Client: The target is the UPF0301 protein azo3459 from Azoarcus sp.: MDTGSANLTHHFLIAMPNMADPHFARTLTYIAEHSDQGALGLIINRPLDMTLETLFERVELPLEADGFAGQPVYFGGPVQTDRGFVLHRPAGDWHSTLRVNDDIALTSSRDILQSIGSSGEPQEVLISLGYAGWTAGQLEDELAQNAWLTVPADLGIIFDLPPEERLVAAMQKLGVDFAKLSEVAGHA

The starting binder is a nanobody: QVQLQESGGGLVQAGGSLRLSCAASGYPFSGYRMGWYRQAPGKEREFVAAIFLPSSTYYADSVKGRFTISRDNAKNTVYLQMNSLKPEDTAVYYCAAEDYSFFSDSTYWGQGTQVTVSS

A model of the two together, with the target as the first chain:
């Protein structure tokens, strides 16, 4: 239904220069679910100082699989920063998994860490603490206020780019120059 | 701290419907898996349904197609719509908040609500 209320599941939100909330200034946020009850997303371009090795030590799980130890844990957003989330490919099913589509899923349960640490599956992960949350209608109001640009998500941006390149890559998919958007916003 | 209150149980004829509710308090609700379990007299508690996010639901084979779990995050409430009820569905139904996260492995239970399906 094309009534001006787009479903933004599996989209990026690009924070506009007028974003007042410092948690979200200059962020790229992945929306895992958007419904009439609100939205849940993860900031994907704000690494924490913590690595997966440190995370696994703190949760008391072995990290025996190769290739993960140096990966950063991300600041996913300001809500419940003691809660962890794994955005992952392939999708798979774990104890608490939202299968976003056939290619990507979001899991918040400890069993996925046990699998990553032992067998190295799922193979591609972005692990965060905290999340971005919107109540019913809130994201739609913020969109109406031009707080965000939106673009369909790109798995390469999530899993193949370093965090500092992700925001620019998302803007390039829209075909707009962020510097030009900042000049327009600044003159309003 | 976590409190779960079930409601909506009762007596119903076979083929009928009931809607159970579970209100949660003292806990940030969204982002956690919520479940329904049931226990018939003389049997162990068994899984019925669970919901993680509105579009992420799980069902026991015995209820699939007849029961629907849903949640209202604004009200911190989980629902179980039970249709085409059978006498075998007779049990005490328990709401659970399943905190199987990175740093915690805890399950919080409600007091239960009786569902009785007469033949």
């Amino acid at each position: 239904m094309d009534t001006g209320s787009a479903n933004l599941t599996h989209h990026f939100l690009i924070a506009m220069p007028n974003m007042a909330d410092p948690h979200f200034a200059r962020t790229l946020t992945y929306i895992a679910e958007h419904s009439d009850q609100g939205a849940l997303g993860l900031i994907i371009n704000r690494p924490l100082d913590m690595t997966l090795e440190t995370l696994f030590e703190r949760v008391e799980l072995p990290l025996e699989a190769d290739g993960f130890a140096g990966q950063p844990v991300y600041f996913g957003g300001p809500v419940q920063t003691d809660r962890g989330f794994v955005l992952h490919r392939p999708a798979g099913d774990w104890h608490s998994t939202l299968r976003v589509n056939d290619d990507i899923a979001l899991t918040s349960s400890r069993d996925i860490l046990q699998s990553i640490g032992s067998s190295g599956e799922p193979q591609e992960v972005l692990i965060s603490l905290g999340y971005a949350g919107w109540t019913a209608g809130q994201l739609e109001d913020e969109l109406a206020q031009n707080a965000w640009l939106t673009v369909p998500a790109d798995l390469g941006i999530i899993f193949d780019l370093p965090p500092e390149e992700r925001l620019v890559a998302a803007m390039q998919k829209l075909g707009v120059d962020f510097a030009k958007l900042s000049e327009v916003a600044g003159h309003a | 701290q976590v409190q779960l209150q079930e409601s909506g149980g009762g007596l119903v004829q076979a083929g009928g419907s009931l809607r159970l509710s579970c209100a949660a308090s003292g806990y940030p609700f969204s982002g956690y898996r919520m479940g329904w379990y049931r226990q018939a007299p003389g049997k162990e508690r068994e899984f019925v349904a669970a919901i993680f996010l509105p579009s992420s639901t799980y069902y026991a084979d015995s209820v699939k197609g007849r029961f629907t779990i849903s949640r209202d995050n604004a009200k911190n409430t989980v629902y179980l719509q039970m249709n085409s009820l059978k006498p075998e569905d007779t049990a005490v139904y328990y709401c659970a908040a399943e905190d199987y996260s990175f740093f915690s492995d805890s399950t919080y239970w409600g007091q239960g609500t009786q569902v009785t399906v007469s033949s």

How does it sit?

Consultant: All structures and binding effects here are computed, not measured. Numbering runs sequentially along each chain, without an antibody scheme. In CDR3, Phe102 and Phe103 occupy a hydrophobic patch including target Leu55, Val86 and Leu113. CDR2 lies against target Ser96 to Leu98 and reaches Glu33, while CDR1 meets target Gln80, Arg83 and His95. This design is our first reference, the one to beat.

Client: Tyr100 rests against target His95, Arg110 and Asp111, and Ser101 grazes the surface. Does Y100L/S101G make the binder stick better?

Consultant: No, predicted binding stays roughly where it was, so the reference stands. Leu100 keeps only the packing on target His95 and a backbone hydrogen bond to Arg110, while Gly101 touches little. The ring seems dispensable.

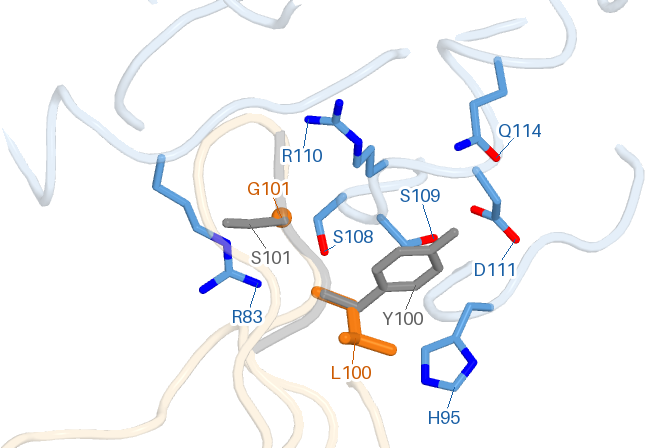
Y100L/S101G near target His95 and Arg110, with old side chains gray, new ones orange and target residues blue. The close-ups each come from a single predicted structure, whose polar contacts are dashed; a bond that most other predictions lack is treated as absent in the text.

Client: Tyr32 hydrogen-bonds to target Gln80 and Arg83. Does Y32E/Y100M push affinity up or down?

Consultant: Down, as modelled. Glu32 forms a salt bridge with target Arg83 but loses Gln80, and Met100 behaves like the leucine. The charge pair may not repay the lost contacts, though neither substitution is isolated.

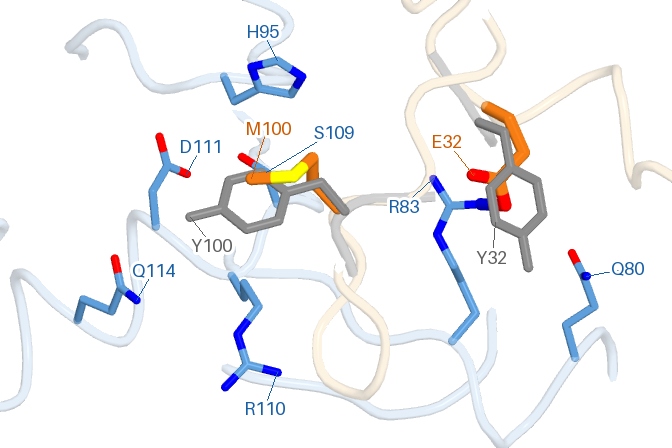
Y32E/Y100M with target Gln80, Arg83 and His95.

Client: The Gly31 backbone bonds to target Arg83, and Tyr58 to the backbone of target His95 and Thr97. Would G31L/Y58K make binding worse or better?

Consultant: Slightly better in prediction, and both enter the reference. Leu31 keeps its bond and nestles against target Leu40, Arg83, Phe85 and Tyr131. Lys58 pairs with target Asp93 and bonds to the Trp94 backbone. Either hydrophobic burial or charge pairing could help.

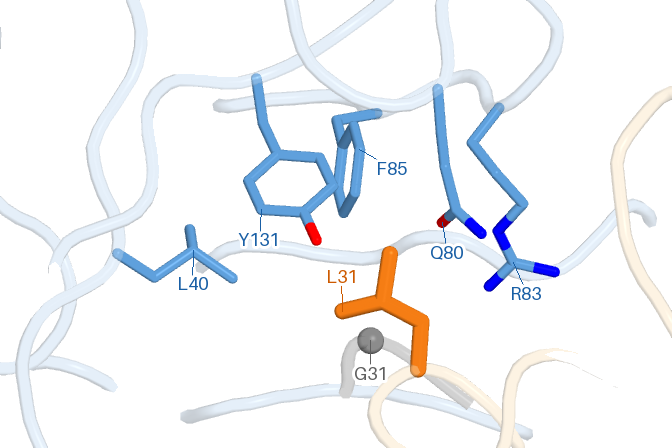
G31L among target Leu40, Arg83, Phe85 and Tyr131.

Client: Phe52 covers target Ser96 to Leu98, Glu98 bonds to target His95, and Phe102 sits in the hydrophobic patch. Does F52S/E98T/F102W improve binding?

Consultant: No, predicted binding is far worse. No reliable pose emerges, so lost packing at 52 or crowding at 102 is only conjecture.

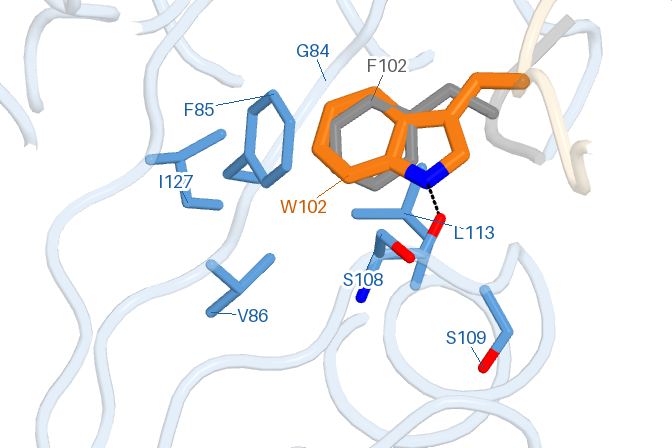
F102W beside target Phe85, Val86 and Leu113.

Client: Ser56 contacts target Thr97 and Leu98. Does S56W/F102L, again replacing the ring in the patch, move affinity up or down?

Consultant: Sharply down, by computation, with no dependable placement. Leucine may underfill the patch, or tryptophan may crowd the target strand.

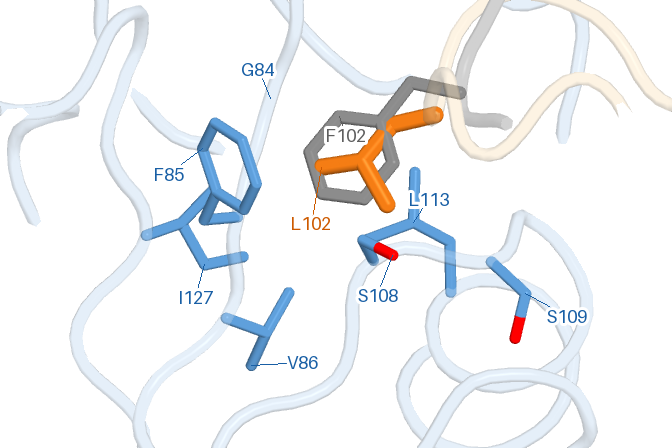
F102L beside target Val86, Leu113 and Ile127.

Client: Arg33 and Tyr100 both lean on target His95, with the arginine bonding to its backbone. Would R33N/Y100W be worse or better?

Consultant: Far worse, the prediction says. The pose is too uncertain for contacts to explain why.

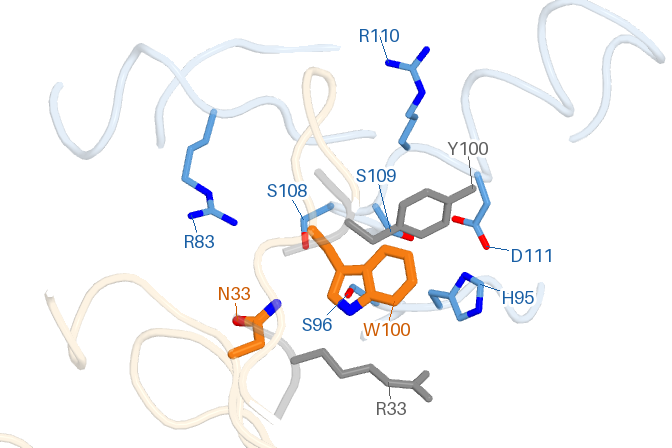
R33N/Y100W around target His95 and Arg110.

Client: Does R33S/F52L, changing two residues that lie along target His95 to Leu98, tighten binding?

Consultant: No, modelled binding is far weaker, and the pose shifts. Ser33 only brushes target His95, and Leu52 finds no lasting partner. A broad aromatic face at 52 may help seat the binder.

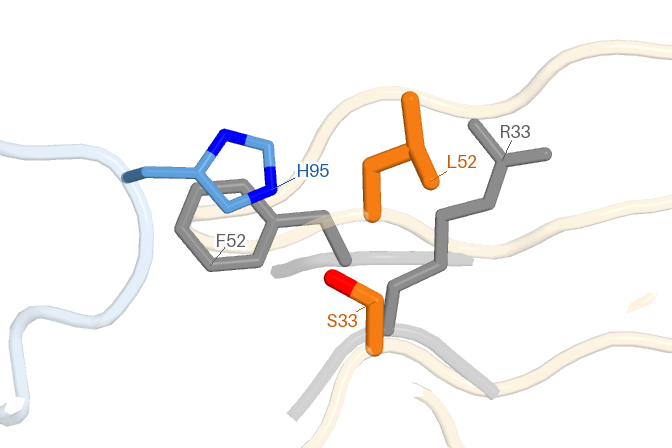
R33S/F52L near target His95, with the old binder laid onto the new pose.

Client: Ser55 bonds to target Glu33, Lys58 pairs with target Asp93, and Ser101 skims target Arg83. Does S55Y/K58N/S101D send affinity up or down?

Consultant: Far down, in prediction. Asp101 gains a salt bridge to target Arg83, but Tyr55 trades hydrogen bonding for packing, Asn58 disengages, and binder Arg33 leaves target His95. Those losses probably outweigh the bridge.

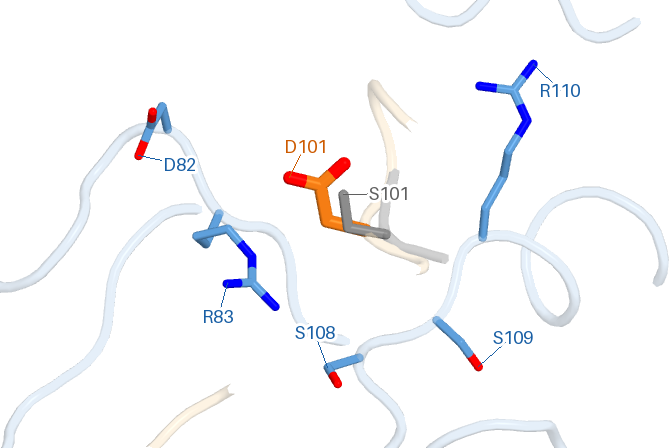
S101D near target Asp82, Arg83 and Arg110.

Client: Pro28 lightly touches target Gln80, and Pro54 target Glu33 and Gln37. Would P28N/P54A bind worse or better?

Consultant: Better, as computed, and this becomes the reference. Asn28 has no stable contact, but the Ala54 backbone bonds to target Glu33, and binder Leu53 reaches target Leu40. Removing proline frees a backbone NH, which plausibly suits the carboxylate.

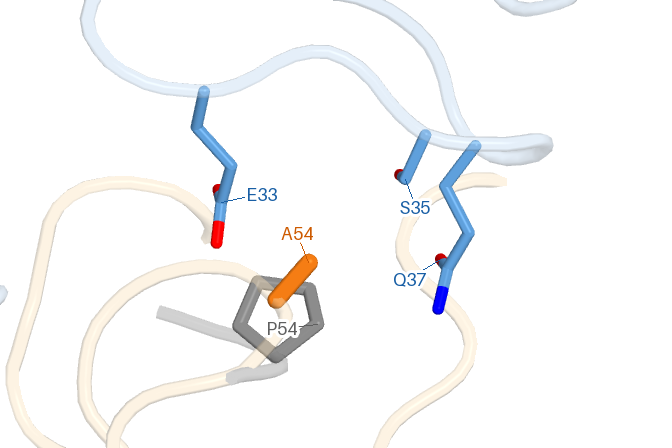
P54A beside target Glu33, Ser35 and Gln37.

Client: Arg33 and Glu98 hold target His95, and Ala54 has that new bond. Does R33T/A54L/E98Y make it stick better?

Consultant: No, expected binding is far worse. Leu54 keeps the bond and adds packing, but Thr33 and Tyr98 both let go, and binder Phe52 loses target Ser96 to Leu98. Releasing that whole stretch is the likely cost.

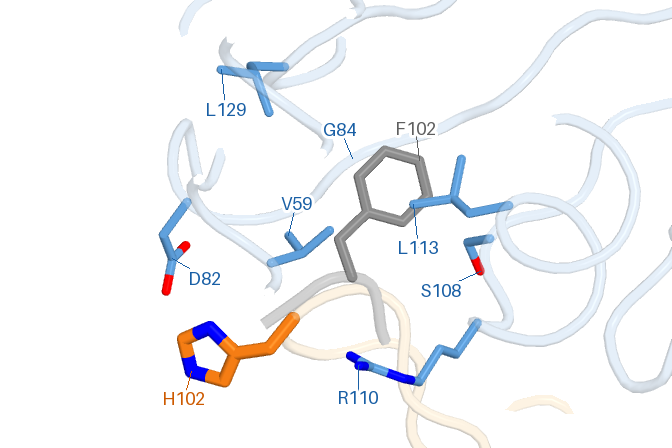
F102H among target Val59, Gly84, Leu113 and Leu129.

Client: Taking a step back, the round preceding that one is E98S/F102H, replacing the glutamate on target His95 and the ring in the patch. Does affinity go up or down?

Consultant: Steeply down in prediction, with no trustworthy pose. Polar histidine may suit the hydrophobic patch poorly, though losing binder Glu98 could also matter. Neither this design nor R33T/A54L/E98Y is carried forward.

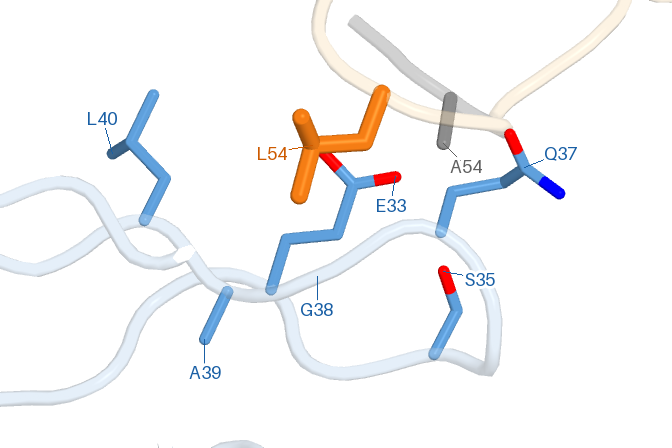
A54L beside target Glu33, Gly38 and Ala39.

Client: Phe52 lies over target Ser96 to Leu98, and Ser55 bonds to target Glu33. Would F52L/S55N be worse or better?

Consultant: Far worse, as modelled. Leu52 retains only target Ser96, Asn55 makes no lasting contact, and binder Ala54 and Ser56 lose their hydrogen bonds. CDR2 seems to depend on a close fit across several residues.

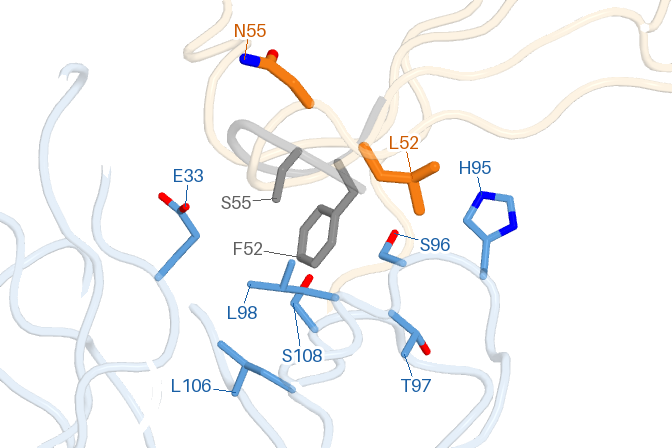
F52L/S55N with target Glu33, Ser96, Thr97 and Leu98.

Client: Neither Ser30 nor Thr107 consistently touches the target. Does S30Y/T107V improve binding?

Consultant: Yes, predicted binding improves slightly, and both join the reference. Tyr30 settles on target Leu40 and Tyr131, while Val107 stays out of contact. The ring probably extends the hydrophobic packing beside binder Leu31.

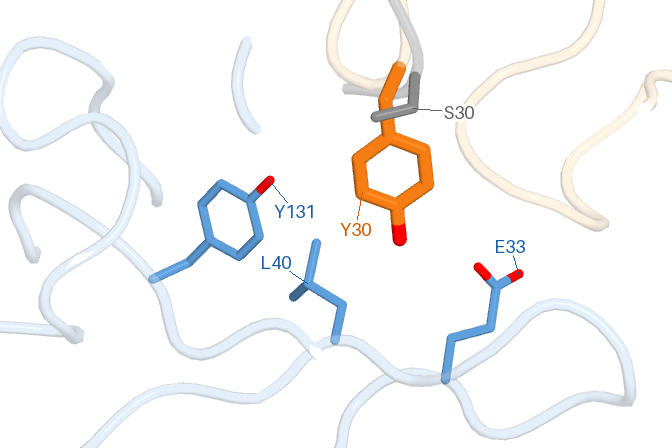
S30Y near target Leu40 and Tyr131.

Client: Leu31 touches target Arg83, Phe85 and Tyr131, while Tyr100 and Ser101 still sit by target Arg110. Does L31N/Y100K/S101G push affinity up or down?

Consultant: Neither direction, it seems from the prediction, so the reference stays. Asn31 bonds to target Gln80 and Arg83, Lys100 keeps target His95 and the backbone bond, and Gly101 adds little. Binder Tyr30 loses its packing, perhaps cancelling the polar gains.

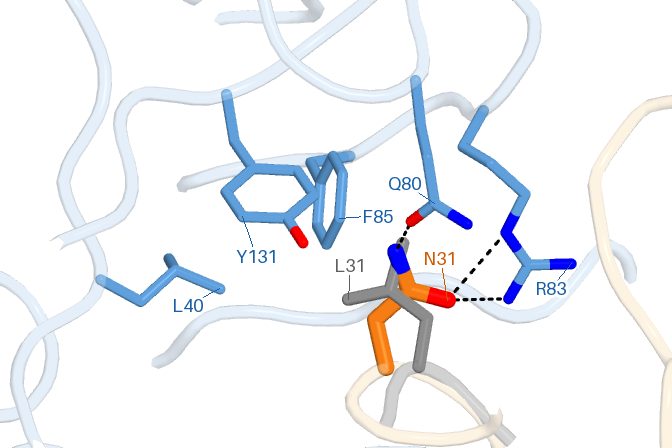
L31N among target Gln80, Arg83 and Phe85.

Client: Lys58 engages target Asp93 and Trp94, and Tyr100 target His95, Arg110 and Asp111. Would K58S/Y100N be worse or better?

Consultant: Slightly worse, by computation. Asn100 retains target His95 and the backbone bond, but Ser58 holds nothing. Since position 100 tolerates several replacements, the missing salt bridge is the likelier cause.

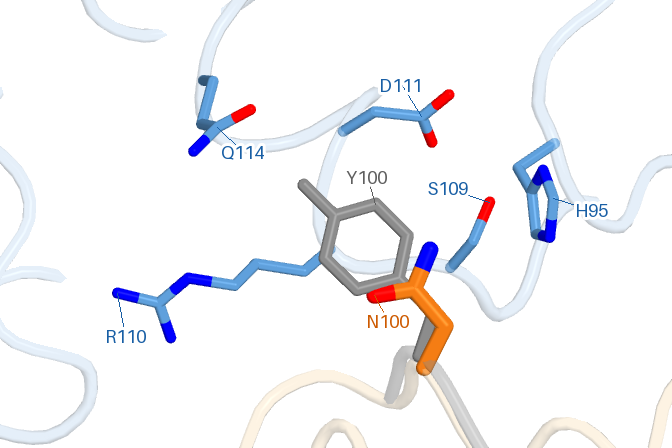
Y100N near target His95, Arg110 and Asp111.

Client: Arg33 grips target His95, and Ser101 has only glancing contacts. Does R33T/S101N make the binder stick better?

Consultant: No, modelled binding is about level, and the reference is unchanged. Thr33 bonds to target Ser96 instead, and Asn101 to the backbone of target Gly84 and Ser108. These bonds may compensate for the arginine.

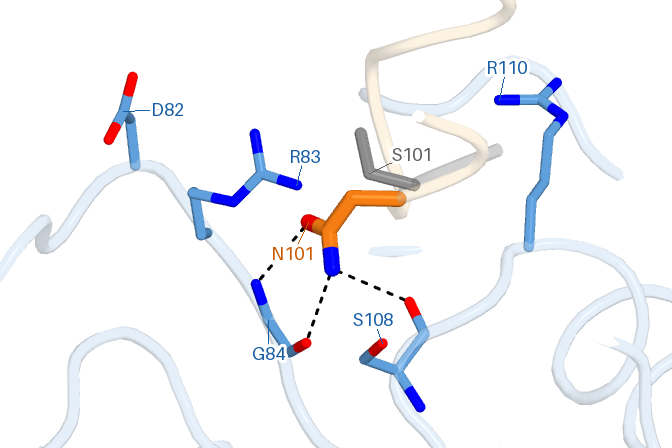
S101N beside target Arg83, Gly84 and Ser108.

Client: Tyr32 now just brushes target Arg83, Tyr100 has its usual contacts around target His95, and Asp105 has no steady partner. Does Y32A/Y100K/D105S take affinity up or down?

Consultant: Slightly up in prediction, giving a new reference. Ala32 and Ser105 stay clear of the target, and Lys100 keeps target His95 and the backbone bond. Binder Ser101 now presses on target Arg83, while binder Glu98 loses its hydrogen bond. These contacts do not clearly explain the gain.

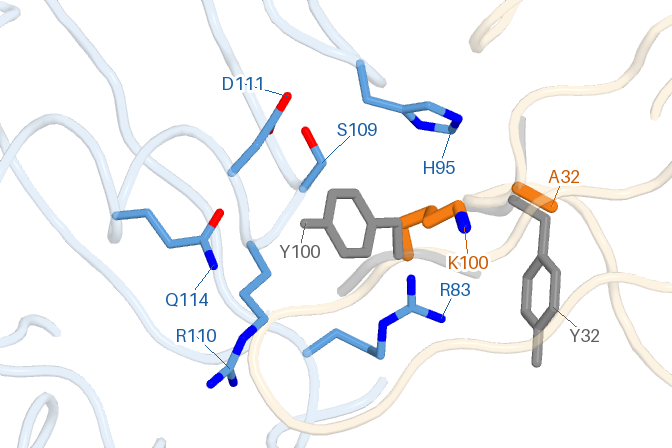
Y32A/Y100K with target Arg83, His95 and Arg110.

Client: Ala54 and Lys100 bond through their backbones to target Glu33 and Arg110, respectively. Would A54L/K100Y be worse or better?

Consultant: Neither, as computed, so the reference holds. Both bonds survive and Leu54 adds packing on target Glu33 and Gln37. Small losses at binder Arg33, Glu98 and Phe102 may offset that.

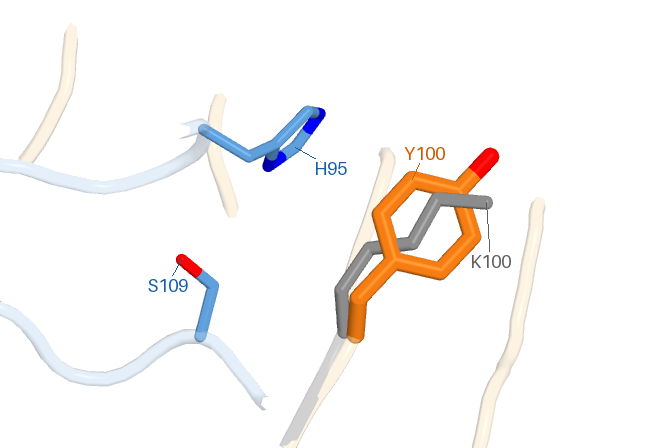
K100Y beside target His95 and Ser109.

Client: Arg33 still holds target His95, and Phe52 target Ser96 to Leu98. Does R33H/F52N strengthen binding?

Consultant: No, predicted binding is far worse, and no credible pose remains. That fits a need for phenylalanine at 52, although it never changes alone.

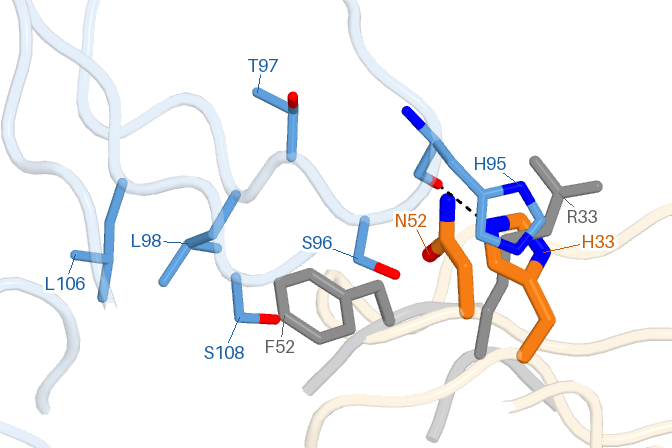
R33H/F52N along target His95, Ser96, Thr97 and Leu98.

Client: Which design is best overall?

Consultant: The one carrying P28N/S30Y/G31L/Y32A/P54A/Y58K/Y100K/D105S/T107V. It is predicted to bind far better than the start, with a confidently modelled interface: QVQLQESGGGLVQAGGSLRLSCAASGYNFYLARMGWYRQAPGKEREFVAAIFLASSTKYADSVKGRFTISRDNAKNTVYLQMNSLKPEDTAVYYCAAEDKSFFSSSVYWGQGTQVTVSS

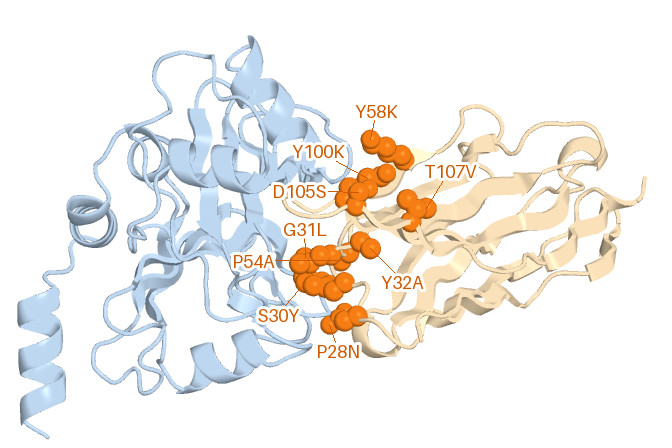
The final complex, with the target pale blue, the binder pale orange and side chains that differ from the start as orange spheres.

Client: What does this target want from a binder?

Consultant: The predictions favor two aromatic anchors: Phe52 over target Ser96 to Leu98, and Phe102, beside Phe103, in the hydrophobic patch. Every round replacing either fares far worse, though always with other substitutions present.

They also favor small CDR2 residues that hydrogen-bond: a free backbone NH at 54 and serine at 55 for target Glu33, and serine at 56 for target Thr97. Lysine at 58 complements target Asp93, and tyrosine at 30 with leucine at 31 covers the surface around target Tyr131. Position 100 is more permissive, probably because its bond to target Arg110 uses the backbone.

The predictions argue against replacing the anchors, enlarging Ser55 or Ser56, or stripping both Arg33 and Glu98 away from target His95. A new salt bridge to target Arg83 is not expected to rescue a design that gives up its existing hydrogen bonds.